The target is a bacterial PadR family transcriptional regulator.

Target sequence: MRIGKDLVAAAATPVVLGILADGESYGYAILQRISELSGGELAWSDGMLYPLLHRLERLGHVESEWRQAPGGRPRKHYRLSRQGEGVLADQRAQWNVVASVLDQVWPGGPDDRRPRLALGMG

Starting minibinder sequence: SKIAVIMKAYLSADDDEESLEYALDMIEQIVGNGPDDDDEEFQRVARYAIRRIRARLRRARAR

Predicted starting complex, target first:
């Protein structure tokens, strides 16, 4: 299944901040983690991730530092800033509200004890 | 592809210092990812783009 790009874009900030809340990371590792967490269903491109990381850093939500990878090229590591922790908490709260509303209005949601066709009581 | 992403960043950069620094930073991060087994062309394109952006950045900083 391929997740629509509008939905991917809407979730992008809380996904990245959530991954960084578990520890600092760098772009390639973040891409691999997203694929791992989604069982491959949420495939992000480099072209999607790096502009987001740049924006988050400009906004002060993450901080970065170039570090020498063992036996490899330097990599830019990102960590969640104190401000970013607050943003993540706010994003989690907002997504919980959205998820709750969706669960209530979709067919088969927790309050759906009536078939949707039965709304017309046909 | 990674090559398309690098080329877009390279071709989209304006000649001002901020734009060139952003493009360089993005491309260098993509190059720093783990190797793709069959992507020798990627490495050549990335090195070329980096050299070209650095030259442009030196000129922008000299102004």
């Amino acid at each position: 299944m391929r997740i629509g790009k509008d939905l991917v874009a809407a979730a992008a900030t809380p996904v990245v901040l959530g991954i960084l809340a578990d520890g600092e990371s760098y772009g390639y590792a973040i891409l691999q983690r997203i694929s791992e967490l989604s069982g491959g269903e949420l495939a992000w491109s480099d072209g999607m991730l790096y502009p987001l990381l740049h924006r988050l850093e400009r906004l002060g939500h993450v901080e970065s530092e170039w570090r020498q990878a063992p036996g490899g090229r330097p990599r830019k590591h990102y960590r969640l800033s104190r401000q970013g922790e607050g943003v993540l908490a706010d994003q989690r709260a907002q997504w919980n509200v959205v998820a709750s509303v969706l669960d209530q209005v979709w067919p088969g949601g927790p309050d759906d004890r009536r078939p949707r066709l039965a709304l017309g009581m046909g | 592809s990674k090559i398309a992403v690098i080329m877009k960043a390279y071709l989209s950069a304006d000649d001002d210092e901020e734009s060139l620094e952003y493009a360089l930073d993005m491309i260098e991060q993509i190059v720093g990812n783990g190797p793709d087994d069959d992507d020798e062309e990627f490495q050549r394109v990335a090195r070329y783009a980096i050299r070209r952006i650095r030259a442009r950045l030196r000129r922008a900083r000299a102004r």

All structures and binding changes described here are computed predictions, not experimental observations.

## Step 1

What is the verdict on editing the binder's tyrosine 22 to phenylalanine and glutamate 28 to methionine?

Result: Predicted to be beneficial, and both edits are kept. In binder helix 2, Tyr22 touches only target His54, whereas Phe22 also reaches Tyr50 and Pro51. Met28 lies against target Trp66, as Glu28 did. Less polar side chains may suit these rings, though neither edit is tested alone.

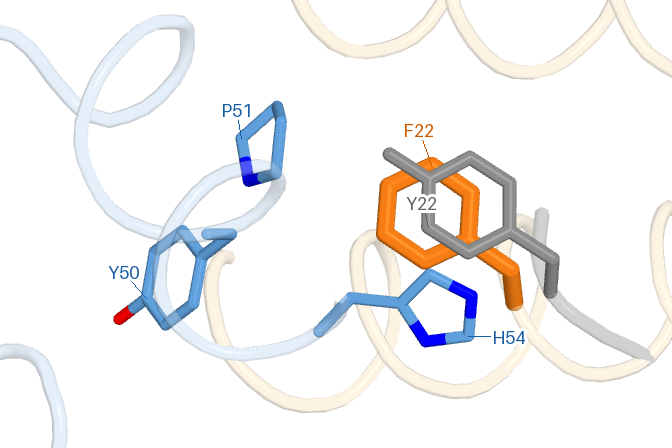
Tyrosine 22 (gray) to phenylalanine (orange), with target Tyr50, Pro51 and His54 (blue). Here and below, any dashes link polar atoms that lie close in one sampled model; a bond that most other predictions lack is treated as absent in the text.

## Step 2

Which is predicted to bind more tightly, the methionine 26 to valine variant or the best design so far?

Result: The best design so far, in the model. Met26, in binder helix 2, spans target Tyr50 and Pro51. Valine keeps only Tyr50, and binder Phe22 loses its own contact with that ring. The short, branched side chain probably lacks the reach.

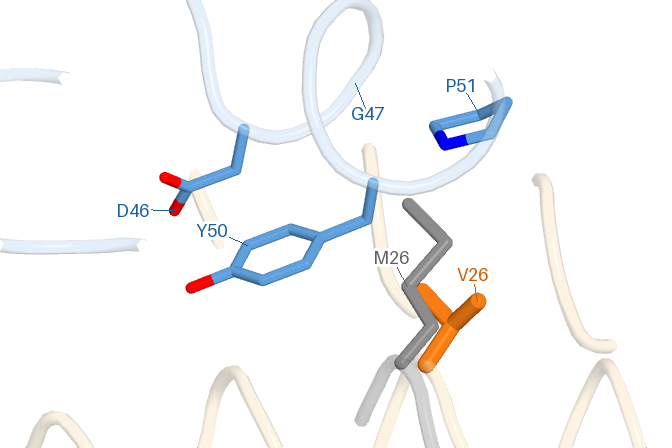
Methionine 26 to valine, near target Tyr50 and Pro51.

## Step 3

Would the asparagine 33 to tryptophan variant outcompete the best design so far?

Result: No, it is expected to lose heavily. Asn33, in the binder loop after helix 2, rests on target Tyr28 and hydrogen-bonds to Tyr50. The variant cannot be placed reliably, perhaps because tryptophan is too bulky here.

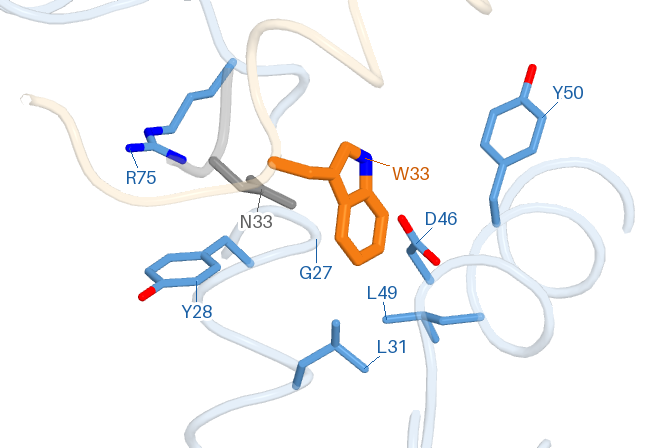
Asparagine 33 to tryptophan, among target Tyr28, Asp46, Tyr50 and Arg75.

## Step 4

Can phenylalanine 22 to asparagine be regarded as beneficial for engaging the target?

Result: No, it is predicted to be highly detrimental. Binder Phe22 covers target Tyr50, Pro51 and His54, a surface that a small polar amide probably matches poorly. The variant's own contacts are uncertain.

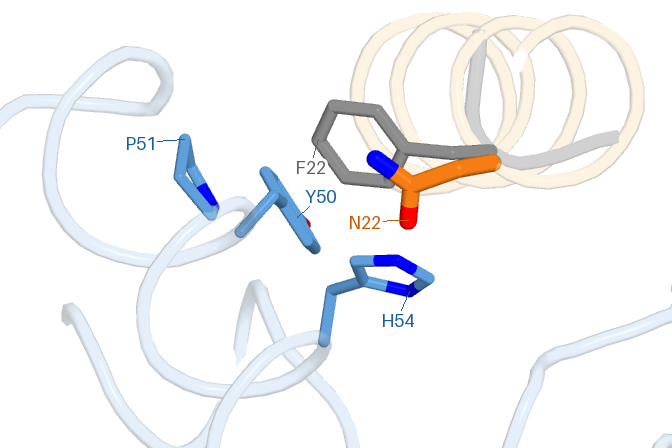
Phenylalanine 22 to asparagine, overlaid on the earlier pose beside target Tyr50, Pro51 and His54.

## Step 5

Would glycine 32 to lysine, asparagine 33 to histidine and proline 35 to lysine set this binder back?

Result: Yes, modelled binding worsens sharply. Beforehand, binder Gly32 makes a backbone hydrogen bond to target Arg75, Asn33 engages target Tyr28 and Tyr50, and loop residue Pro35 has no lasting contact. No dependable arrangement emerges afterward, and no single edit can be blamed.

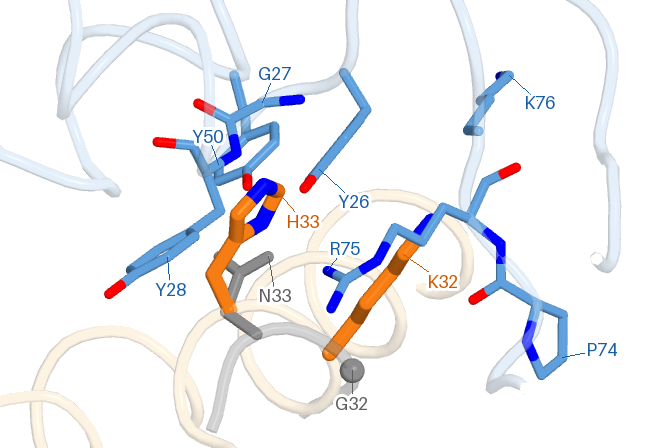
Asparagine 33 to histidine and glycine 32 to lysine, overlaid on the earlier pose near target Tyr28, Tyr50 and Arg75.

## Step 6

What is the verdict on valine 5 to threonine, lysine 8 to arginine and phenylalanine 22 to aspartate?

Result: Strongly detrimental, by prediction. In binder helix 1, Val5 sits against target Asp46 and Gly47, while Lys8 has no regular partner. The new contacts are unresolved, but putting a charge where binder Phe22 meets the target's rings is a plausible cost.

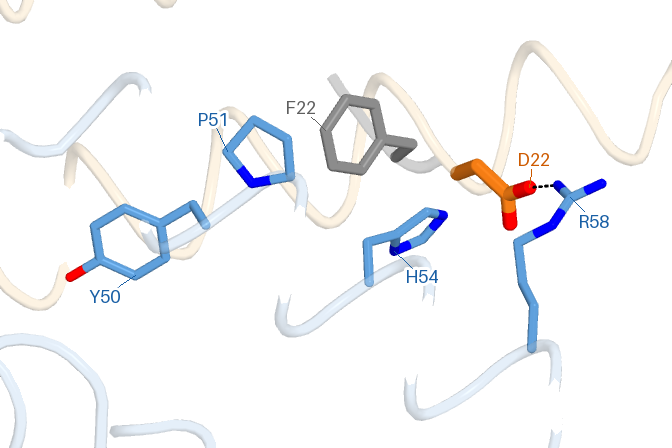
Phenylalanine 22 to aspartate, with target Tyr50, Pro51, His54 and Arg58.

## Step 7

Which is expected to bind more tightly, the best design so far or a variant with phenylalanine 22 to isoleucine and isoleucine 30 to lysine?

Result: The best design so far, by prediction. Binder Ile30, in helix 2, leans on target Asp46 and Tyr50. The variant's placement is uncertain; losing the ring at 22 or adding charge at 30 could disturb packing around Tyr50.

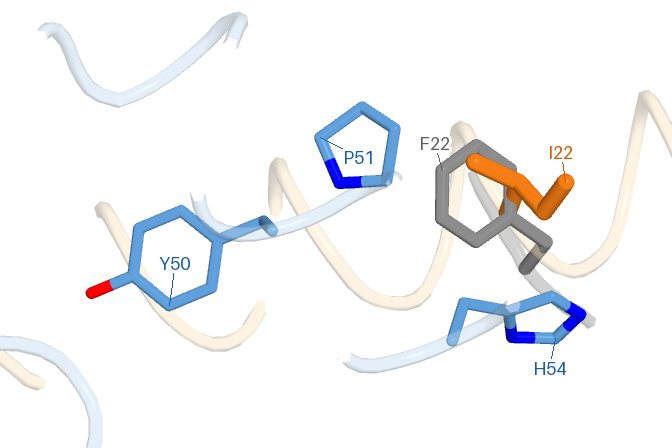
Phenylalanine 22 to isoleucine, facing target Tyr50, Pro51 and His54.

## Step 8

Would a variant with phenylalanine 22 to glutamine and glycine 32 to leucine outcompete the best design so far?

Result: No, it is expected to lose. Binder Leu32 gains contact with target Trp66 and Pro74, and its backbone hydrogen bond moves from Arg75 to Arg73. Binder Gln22 retains only target His54, so losing Tyr50 and Pro51 may outweigh any gain.

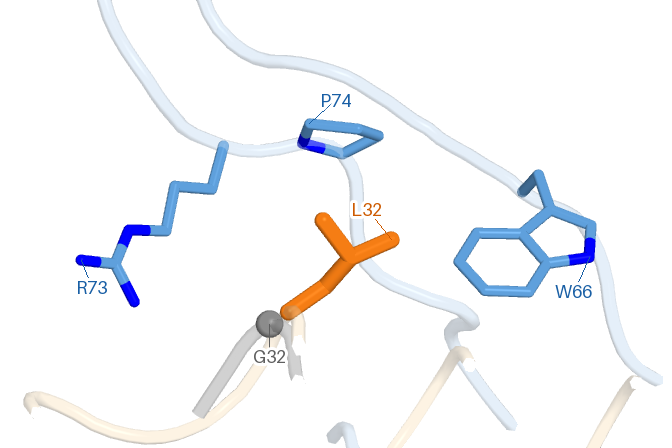
Glycine 32 to leucine, beside target Trp66, Arg73 and Pro74.

## Step 9

Can lysine 2 to arginine, aspartate 25 to leucine and methionine 26 to leucine be regarded as beneficial?

Result: No, computed binding is far weaker. Before the edits, binder Lys2 grazes target Asp46, Asp25 forms a salt bridge with target Lys76, and Met26 covers target Tyr50 and Pro51. Leucine cannot supply that bridge, which may contribute, though the variant's geometry is unclear.

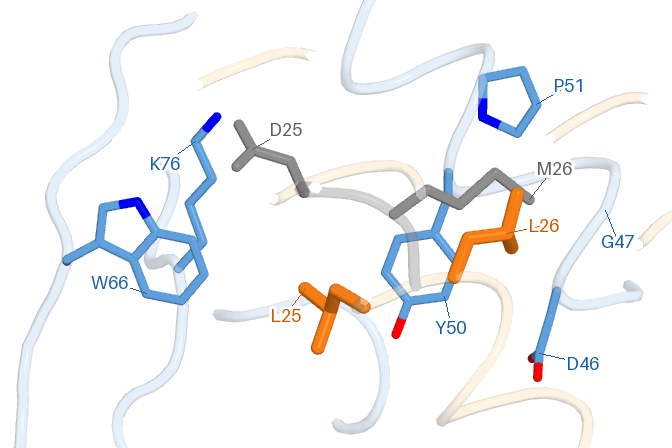
Methionine 26 and aspartate 25 each to leucine, near target Tyr50, Pro51, Trp66 and Lys76.

## Step 10

Would glycine 32 to asparagine be a step backward?

Result: No, it is a predicted step forward, and the edit is kept. At the end of binder helix 2, Asn32 preserves glycine's backbone hydrogen bond to target Arg75 and adds packing against Pro74. That extra contact probably explains the gain.

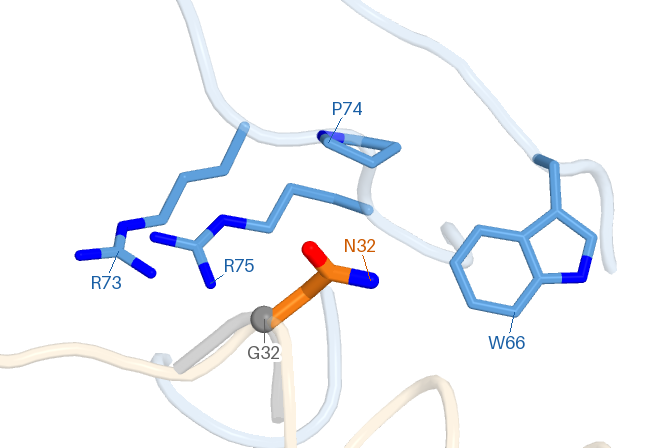
Glycine 32 to asparagine, with target Trp66, Arg73, Pro74 and Arg75.

## Step 11

What is the verdict on valine 5 to threonine with phenylalanine 22 to leucine?

Result: Detrimental in the model. Binder Thr5 loses target Gly47 and only brushes Asp46, while Leu22 keeps target His54 but loses Tyr50 and Pro51. A hydrogen bond from binder Asp25 to target Trp66 also disappears. Hydrophobicity alone may not suffice at 22, although either edit could be responsible.

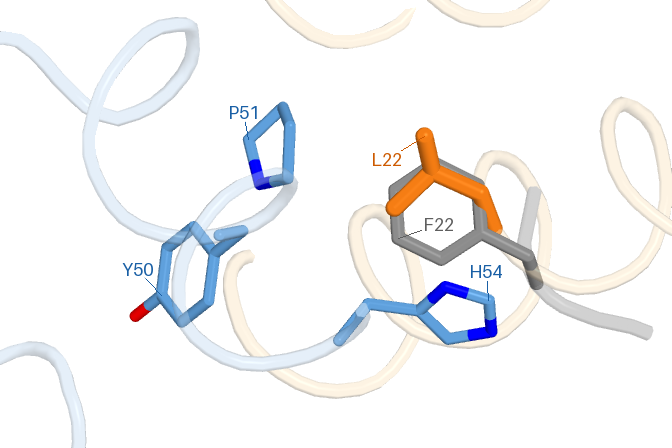
Phenylalanine 22 to leucine, beside target Tyr50, Pro51 and His54.

## Step 12

Which is predicted to bind more tightly, the best design so far or a variant with lysine 2 to arginine, aspartate 14 to proline and aspartate 37 to valine?

Result: The variant, in the model, and all three edits carry forward. In binder helix 1, Arg2 turns a glancing contact with target Asp46 into a salt bridge. In the binder's loops, position 14 still has no steady partner, and Val37 newly skims target Arg73. Binder Asn32 loses its backbone bond to target Arg75, while Asn33 gains a hydrogen bond to that arginine and packs against it and target Tyr26. The bridge plausibly helps, but credit belongs to the set.

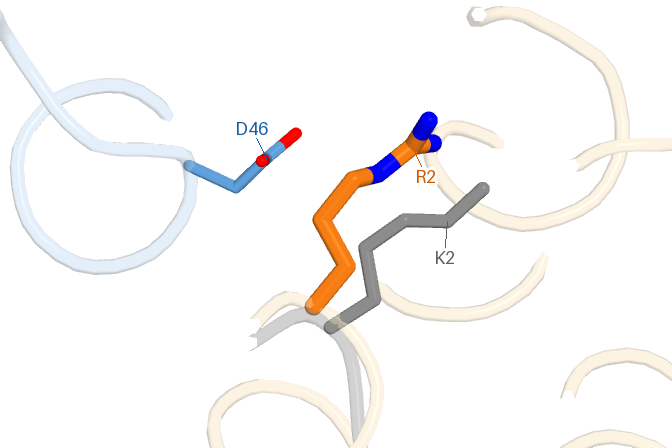
Lysine 2 to arginine, with target Asp46.

## Step 13

Would a variant with lysine 8 to arginine, leucine 11 to tyrosine and aspartate 25 to serine outcompete the best design so far?

Result: No, it is expected to lose. Binder positions 8 and 11, in helix 1, make no persistent contact before or after. Ser25 hydrogen-bonds to target Lys76 but gives up aspartate's salt bridge to it and bond to Trp66, the likeliest cost.

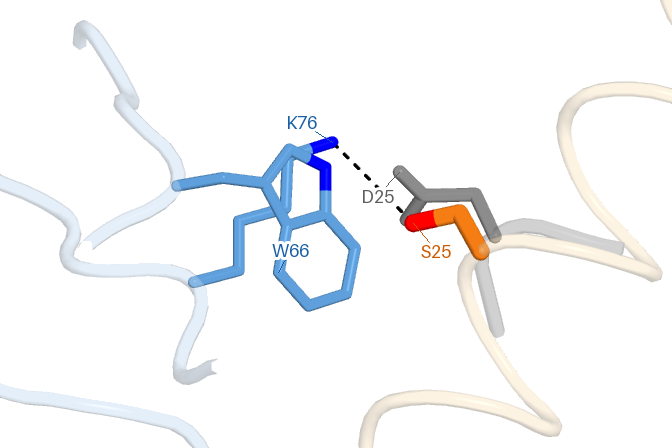
Aspartate 25 to serine, near target Trp66 and Lys76.

## Step 14

Can aspartate 25 to leucine, asparagine 32 to isoleucine and asparagine 33 to glutamine be regarded as beneficial?

Result: No, they are predicted to be very damaging. Binder Asp25 holds target Trp66 and Lys76, Asn32 meets target Pro74, and Asn33 nestles among target Tyr26, Tyr28 and Arg75. The edits may disrupt several polar contacts together, but no trustworthy arrangement shows how.

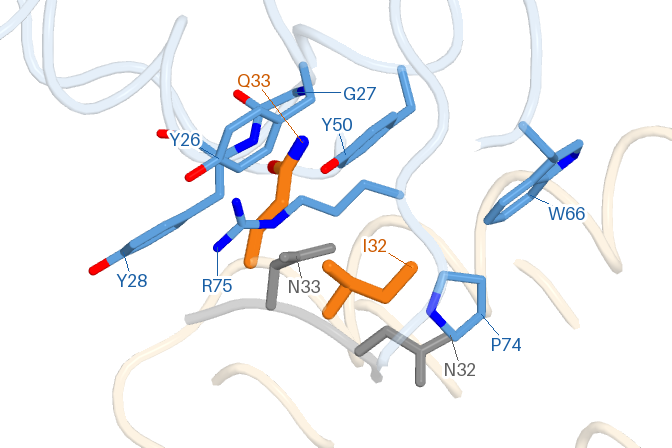
Asparagine 33 to glutamine and asparagine 32 to isoleucine, overlaid on the earlier pose near target Tyr28, Pro74 and Arg75.

## Step 15

Would aspartate 25 to serine alone be a step backward?

Result: Yes, predicted binding worsens. A hydrogen bond to target Lys76 again replaces the salt bridge and the bond to Trp66, and binder Asn33 loses its hydrogen bond to target Arg75. This isolated edit suggests that aspartate's charge and reach matter.

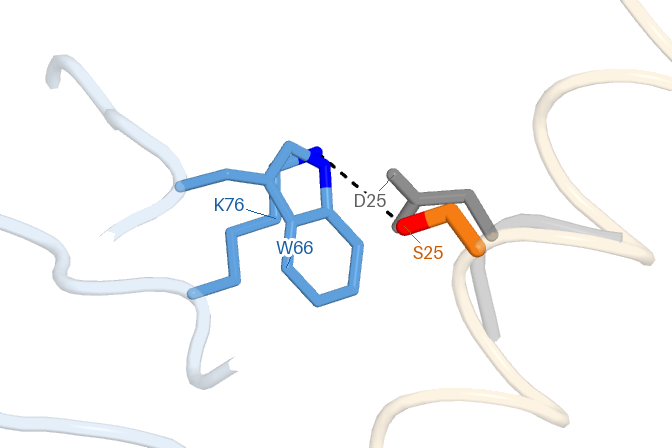
Aspartate 25 to serine, with target Trp66 and Lys76.

## Step 16

What is the verdict on methionine 7 to arginine?

Result: Roughly neutral by prediction, and the edit is not kept. Neither side chain at this position in binder helix 1 consistently touches the target, which probably explains the indifference.

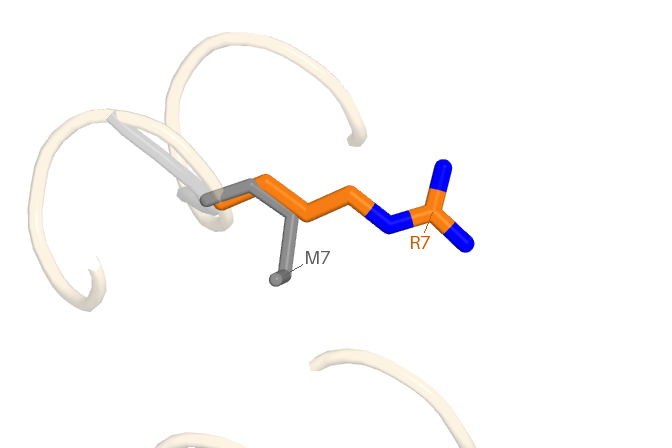
Methionine 7 to arginine, with no target residue near enough to show.

## Step 17

Which is expected to bind more tightly, the best design so far or a variant with glutamate 18 to histidine, aspartate 25 to alanine and asparagine 32 to aspartate?

Result: The best design so far, by a wide predicted margin. Along binder helix 2, Glu18 and Asp25 form salt bridges with target Arg58 and Lys76, respectively, and Asn32 touches target Pro74. Removing both acids may be decisive, but the variant's contacts remain unknown.

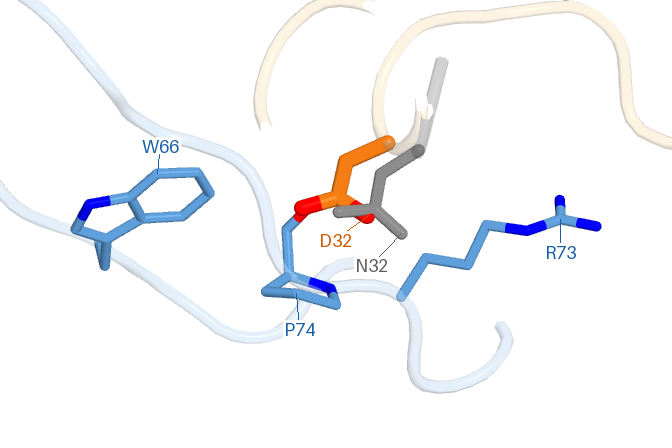
Asparagine 32 to aspartate, overlaid on the earlier pose beside target Trp66, Arg73 and Pro74.

## What the predictions favor

The best design overall comes from step 12 and carries Arg2, Pro14, Phe22, Met28, Asn32 and Val37. It is predicted to bind far better than the start, with a confidently modelled interface.

Final sequence: SRIAVIMKAYLSAPDDEESLEFALDMIMQIVNNGPDVDDEEFQRVARYAIRRIRARLRRARAR

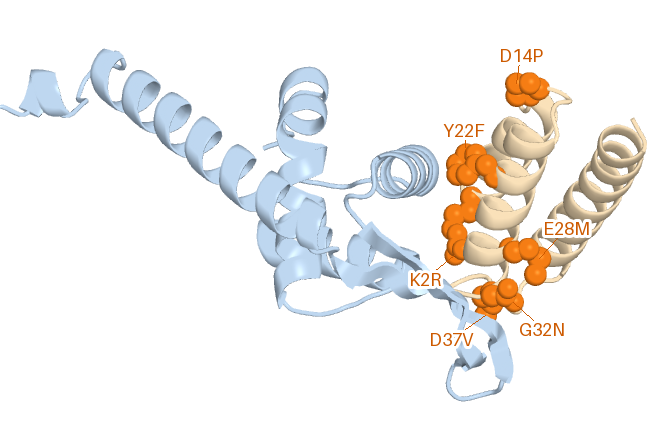
The final complex, with the target pale blue, the binder pale orange and side chains that differ from the start as orange spheres.

The predictions favor an interface built on binder helix 2, with phenylalanine at 22 over target Tyr50, Pro51 and His54, a long nonpolar methionine at 26 against target Tyr50, and aspartate at 25 for target Lys76 and Trp66. Binder Met28, Gln29 and Ile30 add packing around target Trp66 and Tyr50, Gln29 hydrogen-bonds to target Tyr78, and Glu18 pairs with target Arg58, though none is tested alone.

Where that helix ends, the model favors asparagine at 32 against target Pro74 and at 33 among target Tyr26, Tyr28 and Arg75. Further along the binder loop, Pro35 meets target Tyr28 and Asp38 pairs with target Arg73. From binder helix 1, Arg2 and Val5 engage target Asp46.

The predictions argue against replacing the ring at binder position 22, especially with a small polar group, removing the charge at 25, shortening 26 or enlarging 33.